# Designing a nanobody against the Turneriella parva HNH endonuclease

This site on the HNH endonuclease of Turneriella parva poses a problem of mixed chemistry. Leucine and isoleucine side chains lie among charged groups, amides and a glycine-rich loop, so a binder has to cover greasy surface while leaving polar atoms with hydrogen-bond partners. All structures and effects on binding described here are computed predictions, and none has been measured.

Target sequence, possibly a single domain of the protein: MFYSLMGSGDSYKFTAKDFYTLLDKQQYRCRLSGRELTPENTDGEHILPLELGGQHQPENICLVVRDVARLKRHLTEQAVVELCYDILKNRGLEFDFNVSKVS

Starting nanobody: EVQLVESGGGQVETGGSLRLSCQASGSDFSSKFMAWFRQRPGKEREFVATISSKDGSTTYGSSVKGRFTISRDNAKSTVYLQMNSLKPEDTAVYYCYALHQMQQSWGQGTQVTVSS

Predicted complex (target, then binder):
């Protein structure tokens, strides 16, 4: 069950074929974190959130690990990346991370 | 890699009209989900209009519904935004957006300034 896609489908229904096609395209890696996708940790996610004008269509669906889906909620990918950078910039050294922006 | 090039921005008086264009590079334009977003001064980027590749269905932000029209011309690999009855609050950088096969692309943006 893909919790992040629940309540989305009117005319389009996400199929097992669509799922395995995405898995192959993503090389079994989470779109955002790069972590391995397993049967136990995979969720479907809208690339452009419905709240921001995205539609429930195959071209707007990717696979992520469920923890990433919970962190992202209704944010854009850019917003999630910026937030993660802010967290790492503020607290990263405590956890042996040192990050910087290219800009 | 898809490149998006916007054009048609500029300065216009309240009540005026502008037509934005966004030309997409590459193949398979007819299969791309296309949209316009904008970023008003001091605000987060917000959606303006979307147009589906599957059935051409459109959606609009509440502040532009009835005044703006998104359309596409697949033969020219171009999406348009017709903006009518412009207001000063429509002043923003307008961005073209494309989504196809999990690939998101943004244009560099075009400035629209609506003067009193």
């Amino acid at each position: 069950m893909f919790y992040s896609l629940m309540g989305s489908g009117d005319s389009y229904k996400f199929t097992a074929k669509d799922f395995y096609t995405l898995l192959d395209k993503q090389q079994y890696r989470c779109r955002l974190s790069g972590r391995e996708l397993t049967p136990e940790n995979t969720d479907g996610e809208h690339i452009l959130p419905l709240e921001l004008g995205g539609q429930h269509q195959p071209e707007n669906i990717c696979l992520v690990v469920r923890d990433v889906a919970r962190l992202k909620r209704h944010l854009t990918e850019q917003a999630v990346v910026e937030l993660c950078y802010d967290i790492l910039k503020n607290r990263g050294l405590e956890f042996d991370f040192n990050v910087s922006k290219v800009s | 890699e898809v490149q998006l090039v916007e054009s048609g921005g500029g300065q216009v008086e309240t009540g005026g009209s502008l037509r934005l264009s966004c030309q997409a590079s590459g193949s398979d334009f007819s299969s791309k989900f296309m949209a316009w977003f904008r970023q008003r001064p001091g605000k987060e980027r917000e959606f303006v209009a979307t147009i589906s590749s599957k059935d051409g269905s459109t959606t609009y932000g509440s502040s532009v519904k009835g005044r703006f029209t998104i359309s596409r011309d697949n033969a020219k690999s171009t999406v348009y935004l017709q903006m009518n009855s412009l207001k000063p609050e429509d002043t923003a950088v307008y961005y073209c957006y494309a989504l196809h096969q999990m690939q998101q692309s943004w244009g560099q943006g075009t400035q629209v300034t609506v003067s009193s």

Numbering is sequential along each chain and follows no antibody scheme. Every change is made in the nanobody, on the reference, which is the best design so far and initially the starting sequence.

## S to R at position 52, S to N at position 57

With these two CDR2 changes, the modelled interface deteriorates. In the reference, binder S52 hydrogen-bonds to target Q55, which binder S57 only grazes. A long arginine may be unable to replace that short-range bond, but the design has no reliable pose, and neither change can be blamed alone.

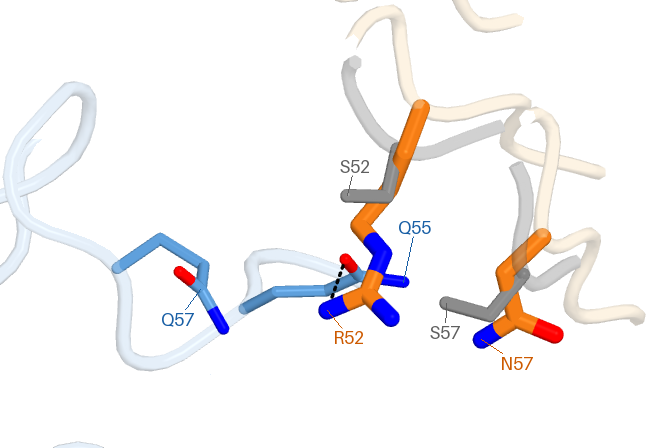
S to R at 52 and S to N at 57 near target Q55 and Q57, with old side chains gray, new ones orange and target residues blue. Only one of the repeated predictions is pictured each time, with dashes for its possible hydrogen bonds; the text goes by what most predictions agree on, which may be fewer bonds.

## Y to H at position 97

Histidine here makes a poorer predicted binder. The original tyrosine, at the base of CDR3, rests against target L48. A smaller, more polar ring plausibly covers leucine less well, although the model cannot place the variant with confidence.

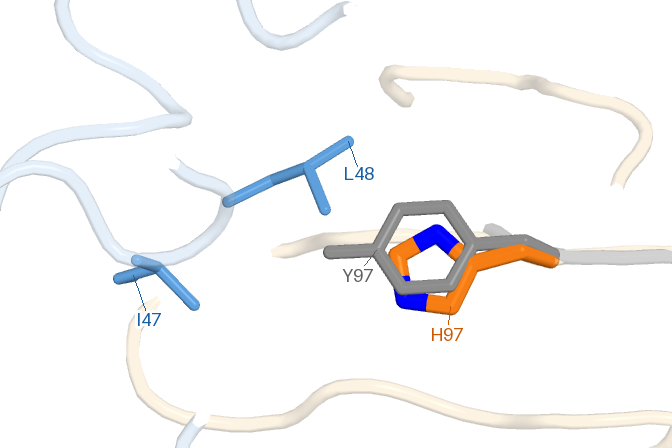
Y to H at 97, laid onto the earlier design's pose, with target I47 and L48.

## T to V at position 50, S to N at position 57

The calculation disfavors this pair. Binder T50 lies against target G53, and valine keeps its shape while removing a hydroxyl that could pair with exposed backbone. With the docking uncertain and position 57 also altered, that explanation is tentative.

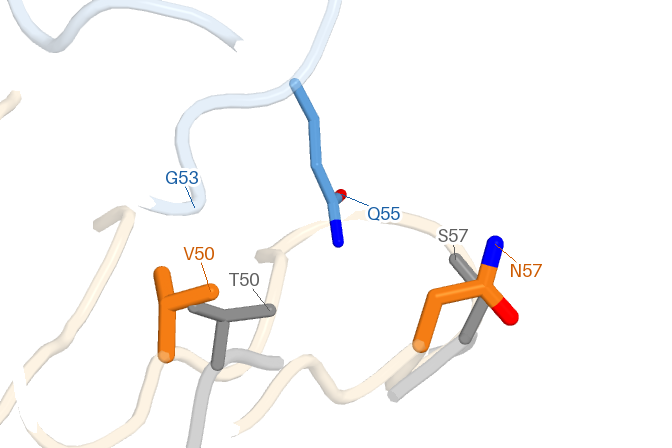
T to V at 50 and S to N at 57, with target G53 and Q55.

## S to T at position 57, M to E at position 102

Together these changes are predicted to be deleterious. Binder M102 in CDR3 contacts target L22, Q26 and I47, and its backbone bonds to target R31. Burying a carboxylate on this largely nonpolar patch would be costly, though no dependable pose emerges and the threonine may contribute.

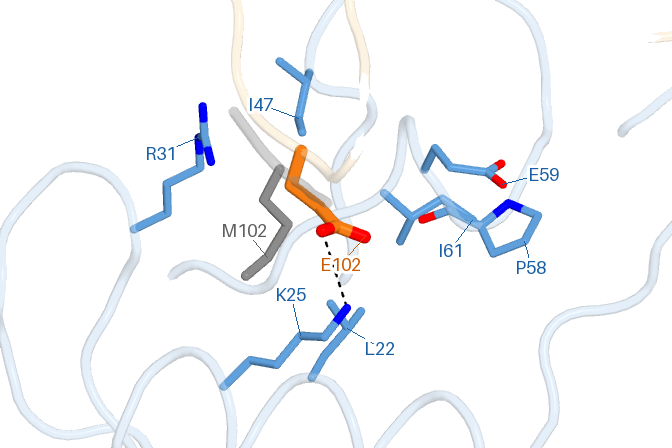
M to E at 102, with target residues including L22, K25, R31 and I47.

## S to R at position 53

On introducing arginine, the modelled interface deteriorates. Binder S53 hydrogen-bonds to target E59, and the variant has no well-defined pose. Arginine could in principle form a salt bridge, so the inference is that a short donor fits here better than a long, charged one.

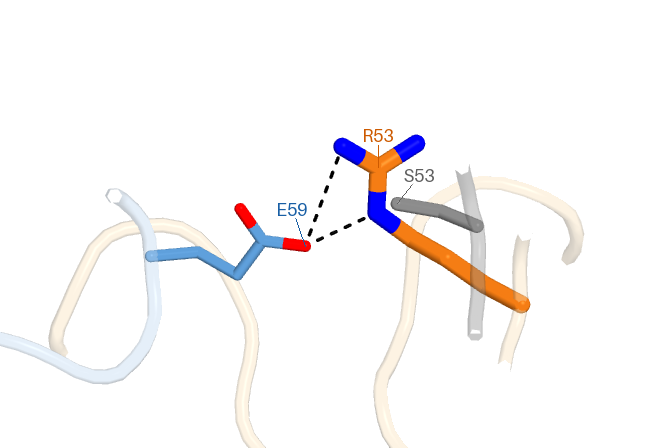
S to R at 53, beside target E59.

## S to V at position 52, Y to T at position 97

This design is a poorer predicted binder. Valine cannot make the bond from binder S52 to target Q55, and threonine lacks the ring that meets target L48. Either loss could matter, and the unresolved docking does not distinguish them.

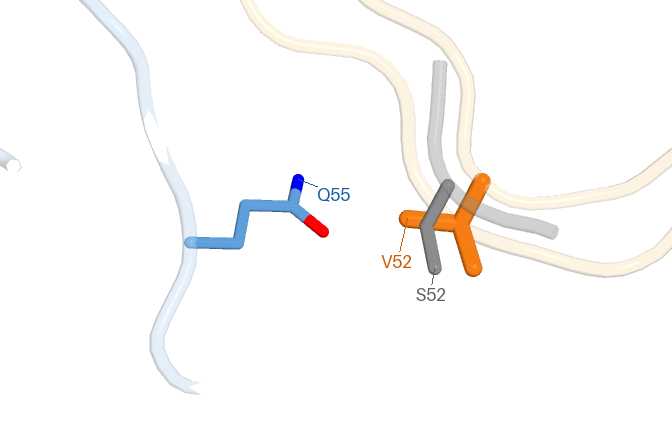
S to V at 52, laid onto the earlier design's pose, with target Q55.

## Y to T at position 97

Alone, the threonine is disfavored by the calculation. It is enough to leave the binding mode uncertain, so the previous result says little about valine at 52. Like histidine, threonine probably offers target L48 too little surface in this reference.

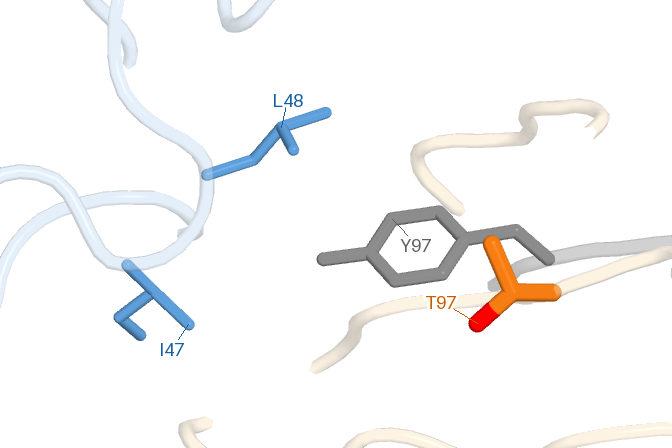
Y to T at 97, with target I47 and L48.

## S to Y at position 57, L to F at position 99

The two aromatic replacements are predicted to be deleterious. Binder L99 sits against target I47 and N60, while binder S57 has only marginal contact with target Q55. Either ring might crowd the interface, but there is no trustworthy structure to check.

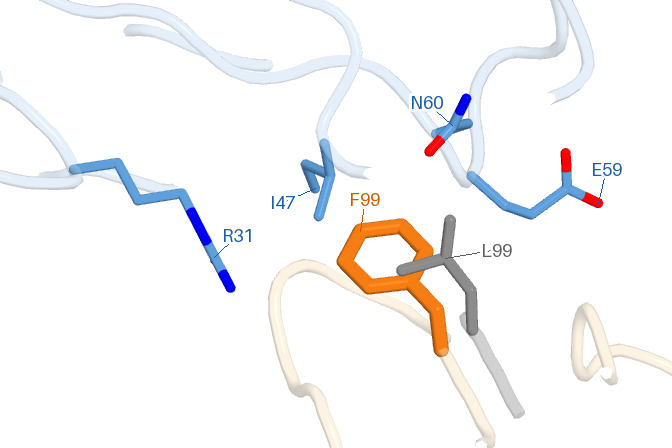
L to F at 99, with target R31, I47, E59 and N60.

## L to Y at position 99

Tyrosine yields a poorer predicted binder. The model finds no convincing placement, and the result suggests that the space by target I47 and N60 suits a branched aliphatic group better than a broad ring. The starting sequence is still the reference.

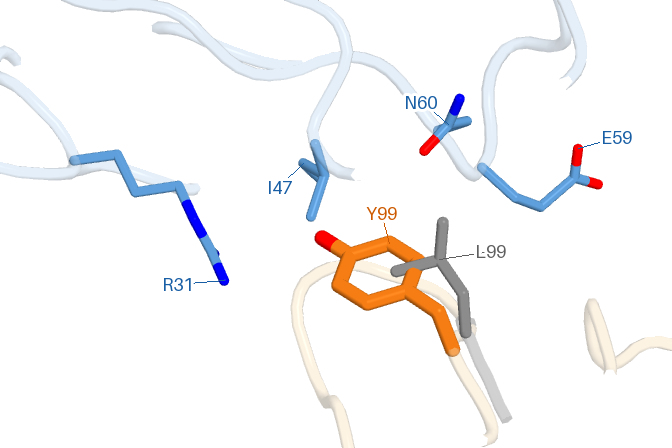
L to Y at 99, with target R31, I47, E59 and N60.

## K to Y at position 32, K to R at position 54

With both lysines replaced, the modelled interface improves, and this design becomes the reference. Binder K54 only brushes target Q57, whereas R54 lies against Q57 and P58, perhaps helped by its broad, flat guanidinium group. Position 32 in CDR1 has no persistent target contact before or after, but an indirect contribution remains possible.

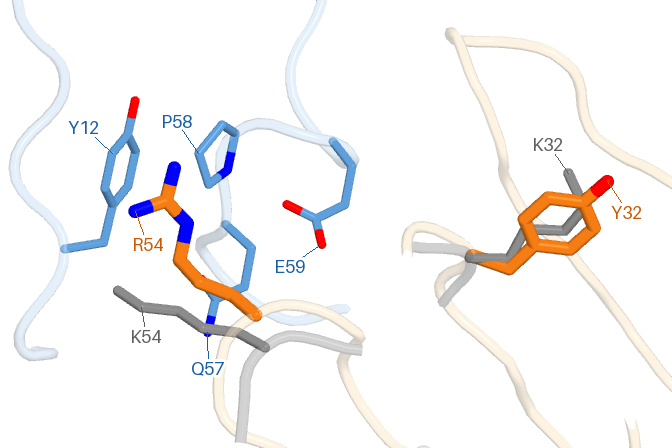
K to R at 54 and K to Y at 32, with target Y12, Q57, P58 and E59.

## F to S at position 33, S to T at position 52

This combination is predicted to be roughly neutral and is not kept. Serine gives up the packing of binder F33 on target L48 and Q55, while T52 presses on Q55, which serine at 52 barely reaches in this reference.

Binder F37 gains contact with target L52 and T76. Binder T50 trades its bonds to target G53 and Q55 for one to the L52 backbone, and binder F47 leaves G53. The gains may offset the losses.

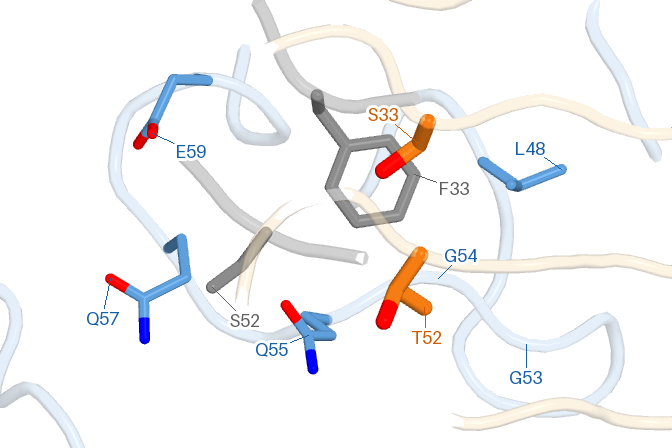
F to S at 33 and S to T at 52, with target residues including L48, G53 and Q55.

## H to N at position 100

Asparagine produces a far better predicted binder, which becomes the reference. Binder H100 has no steady target contact, and N100 only skims target I47 and E59, so direct contacts do not explain the size of the gain.

Elsewhere, binder F33 and the S53 backbone engage target E59, and binder R54 reaches target Y12. Binder Y97 leaves target L48, and binder M102 loses target Q26 and R31. The smaller residue may let CDR3 settle differently and reseat the nanobody.

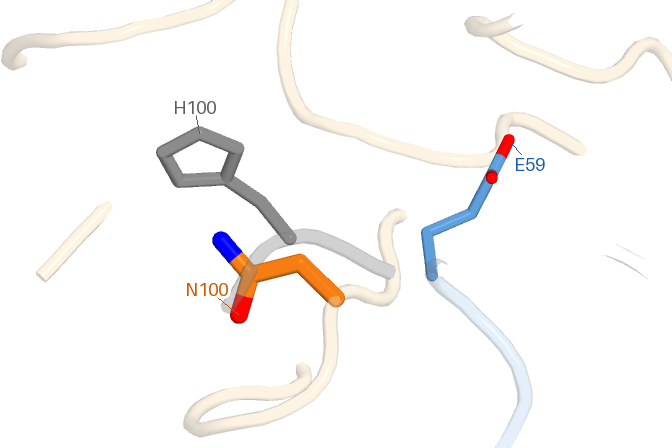
H to N at 100, near target E59.

## F to W at position 33, N to R at position 100

Under these changes the modelled interface deteriorates sharply. Binder F33 now rests on target G54, Q55 and E59, and binder N100 is also close to E59. Enlarging both may overfill the region, but no credible pose remains and their effects cannot be separated.

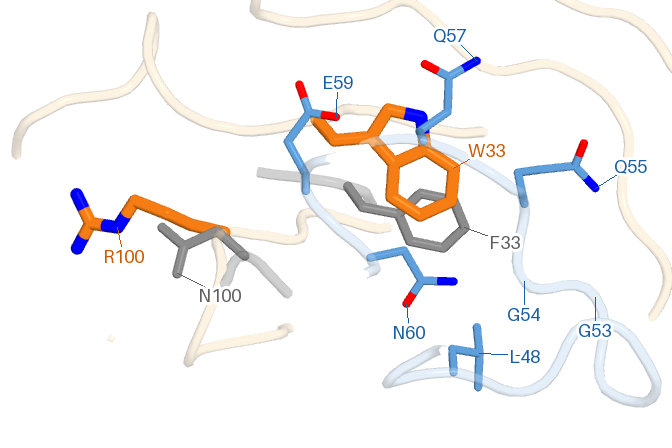
F to W at 33 and N to R at 100, with target residues including G54, Q55 and E59.

## Q to W at position 101, Q to S at position 104

The calculation favors this CDR3 pair, and both changes carry forward. Binder Q101 contacts target L22, P58 and E59 and hydrogen-bonds to target K25 and the P58 and E59 backbone. Tryptophan gives up those bonds and spreads over the helical residues L22, K25 and Q26, keeping a backbone bond to target R31. Its indole plausibly suits the leucine and the aliphatic stems of its neighbors.

Binder S104 preserves the glutamine's bond to target E77. Binder F33 gains target N60 and the N100 backbone bonds to target R31, while binder M102 leaves target K25. Neither change is tested alone, so the credit goes to the pair.

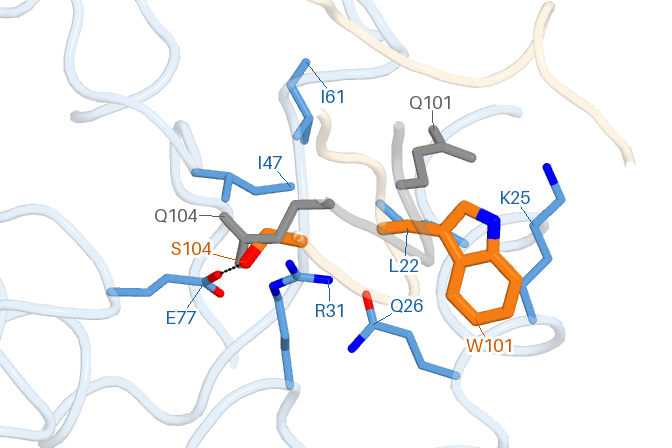
Q to W at 101 and Q to S at 104, with target residues including L22, K25, Q26 and E77.

## T to L at position 59

Leucine is predicted to make little difference, so the reference stands. It retains the packing on target Q55 but loses the threonine's bond to the target G53 backbone. A new bond from binder S52 to target E59 may compensate.

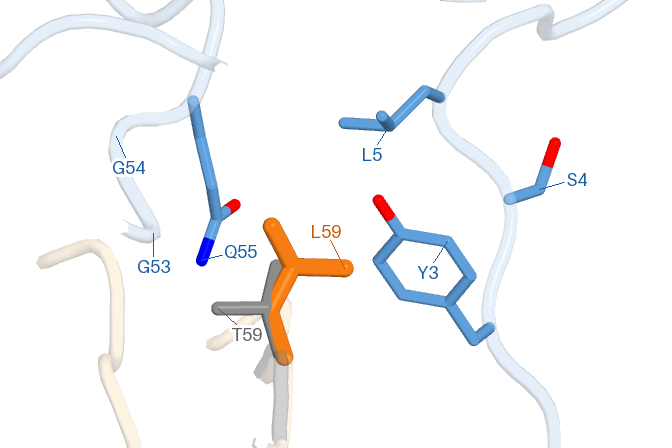
T to L at 59, with target residues including G53, G54 and Q55.

## F to L at position 33, N to D at position 100

These changes give a poorer predicted binder. Leucine keeps the phenylalanine's contacts with target E59 and N60 but loses G54 and Q55. Binder D100 retains the backbone bond to target R31, and binder S52 gains a bond to target E59. Reduced packing or a negative charge near E59 could each account for the result.

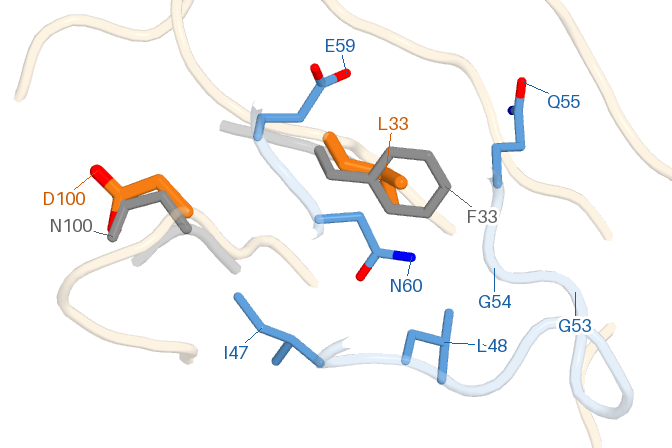
F to L at 33 and N to D at 100, with target residues including G54, Q55, E59 and N60.

## What this target wants from a binder

The best design carries Y32, R54, N100, W101 and S104. It is a far better predicted binder than the start, with a moderately confident interface.

Final nanobody: EVQLVESGGGQVETGGSLRLSCQASGSDFSSYFMAWFRQRPGKEREFVATISSRDGSTTYGSSVKGRFTISRDNAKSTVYLQMNSLKPEDTAVYYCYALNWMQSSWGQGTQVTVSS

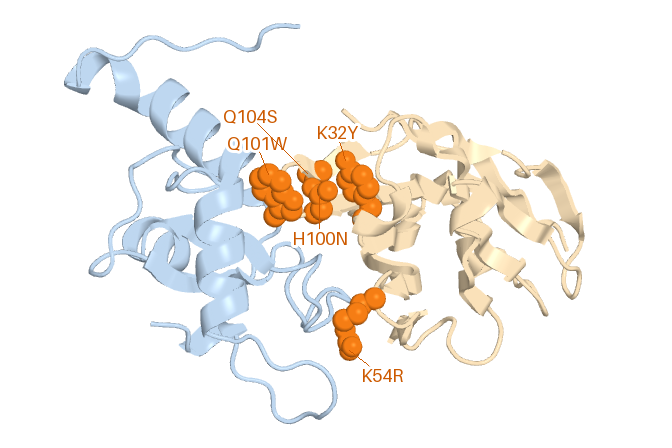
The final complex, with the target pale blue, the binder pale orange and side chains that differ from the start as orange spheres.

The predictions favor hydrophobic cover from binder W101 on the target's L22 to Q26 helix and from L99 on target I47 and N60. Framework F37 and F47 cover target L48 and L52. Binder F33 spans target G54, Q55, E59 and N60, although an earlier reference tolerates serine there alongside T52.

Polar groups carry the rest. Binder T50 bonds to target G53 and Q55, S53 to target E59, and R54 and D55 to target Q57, while S104 and W106 bond to target E77 and Q78. A compact, neutral asparagine at binder position 100 brings the largest single predicted gain.

The calculations argue against arginine at binder position 53, tyrosine at 99 and, at least in the starting pose, histidine or threonine at 97. Charged residues at binder positions 52, 100 and 102 also warrant caution, though each appears only together with another change.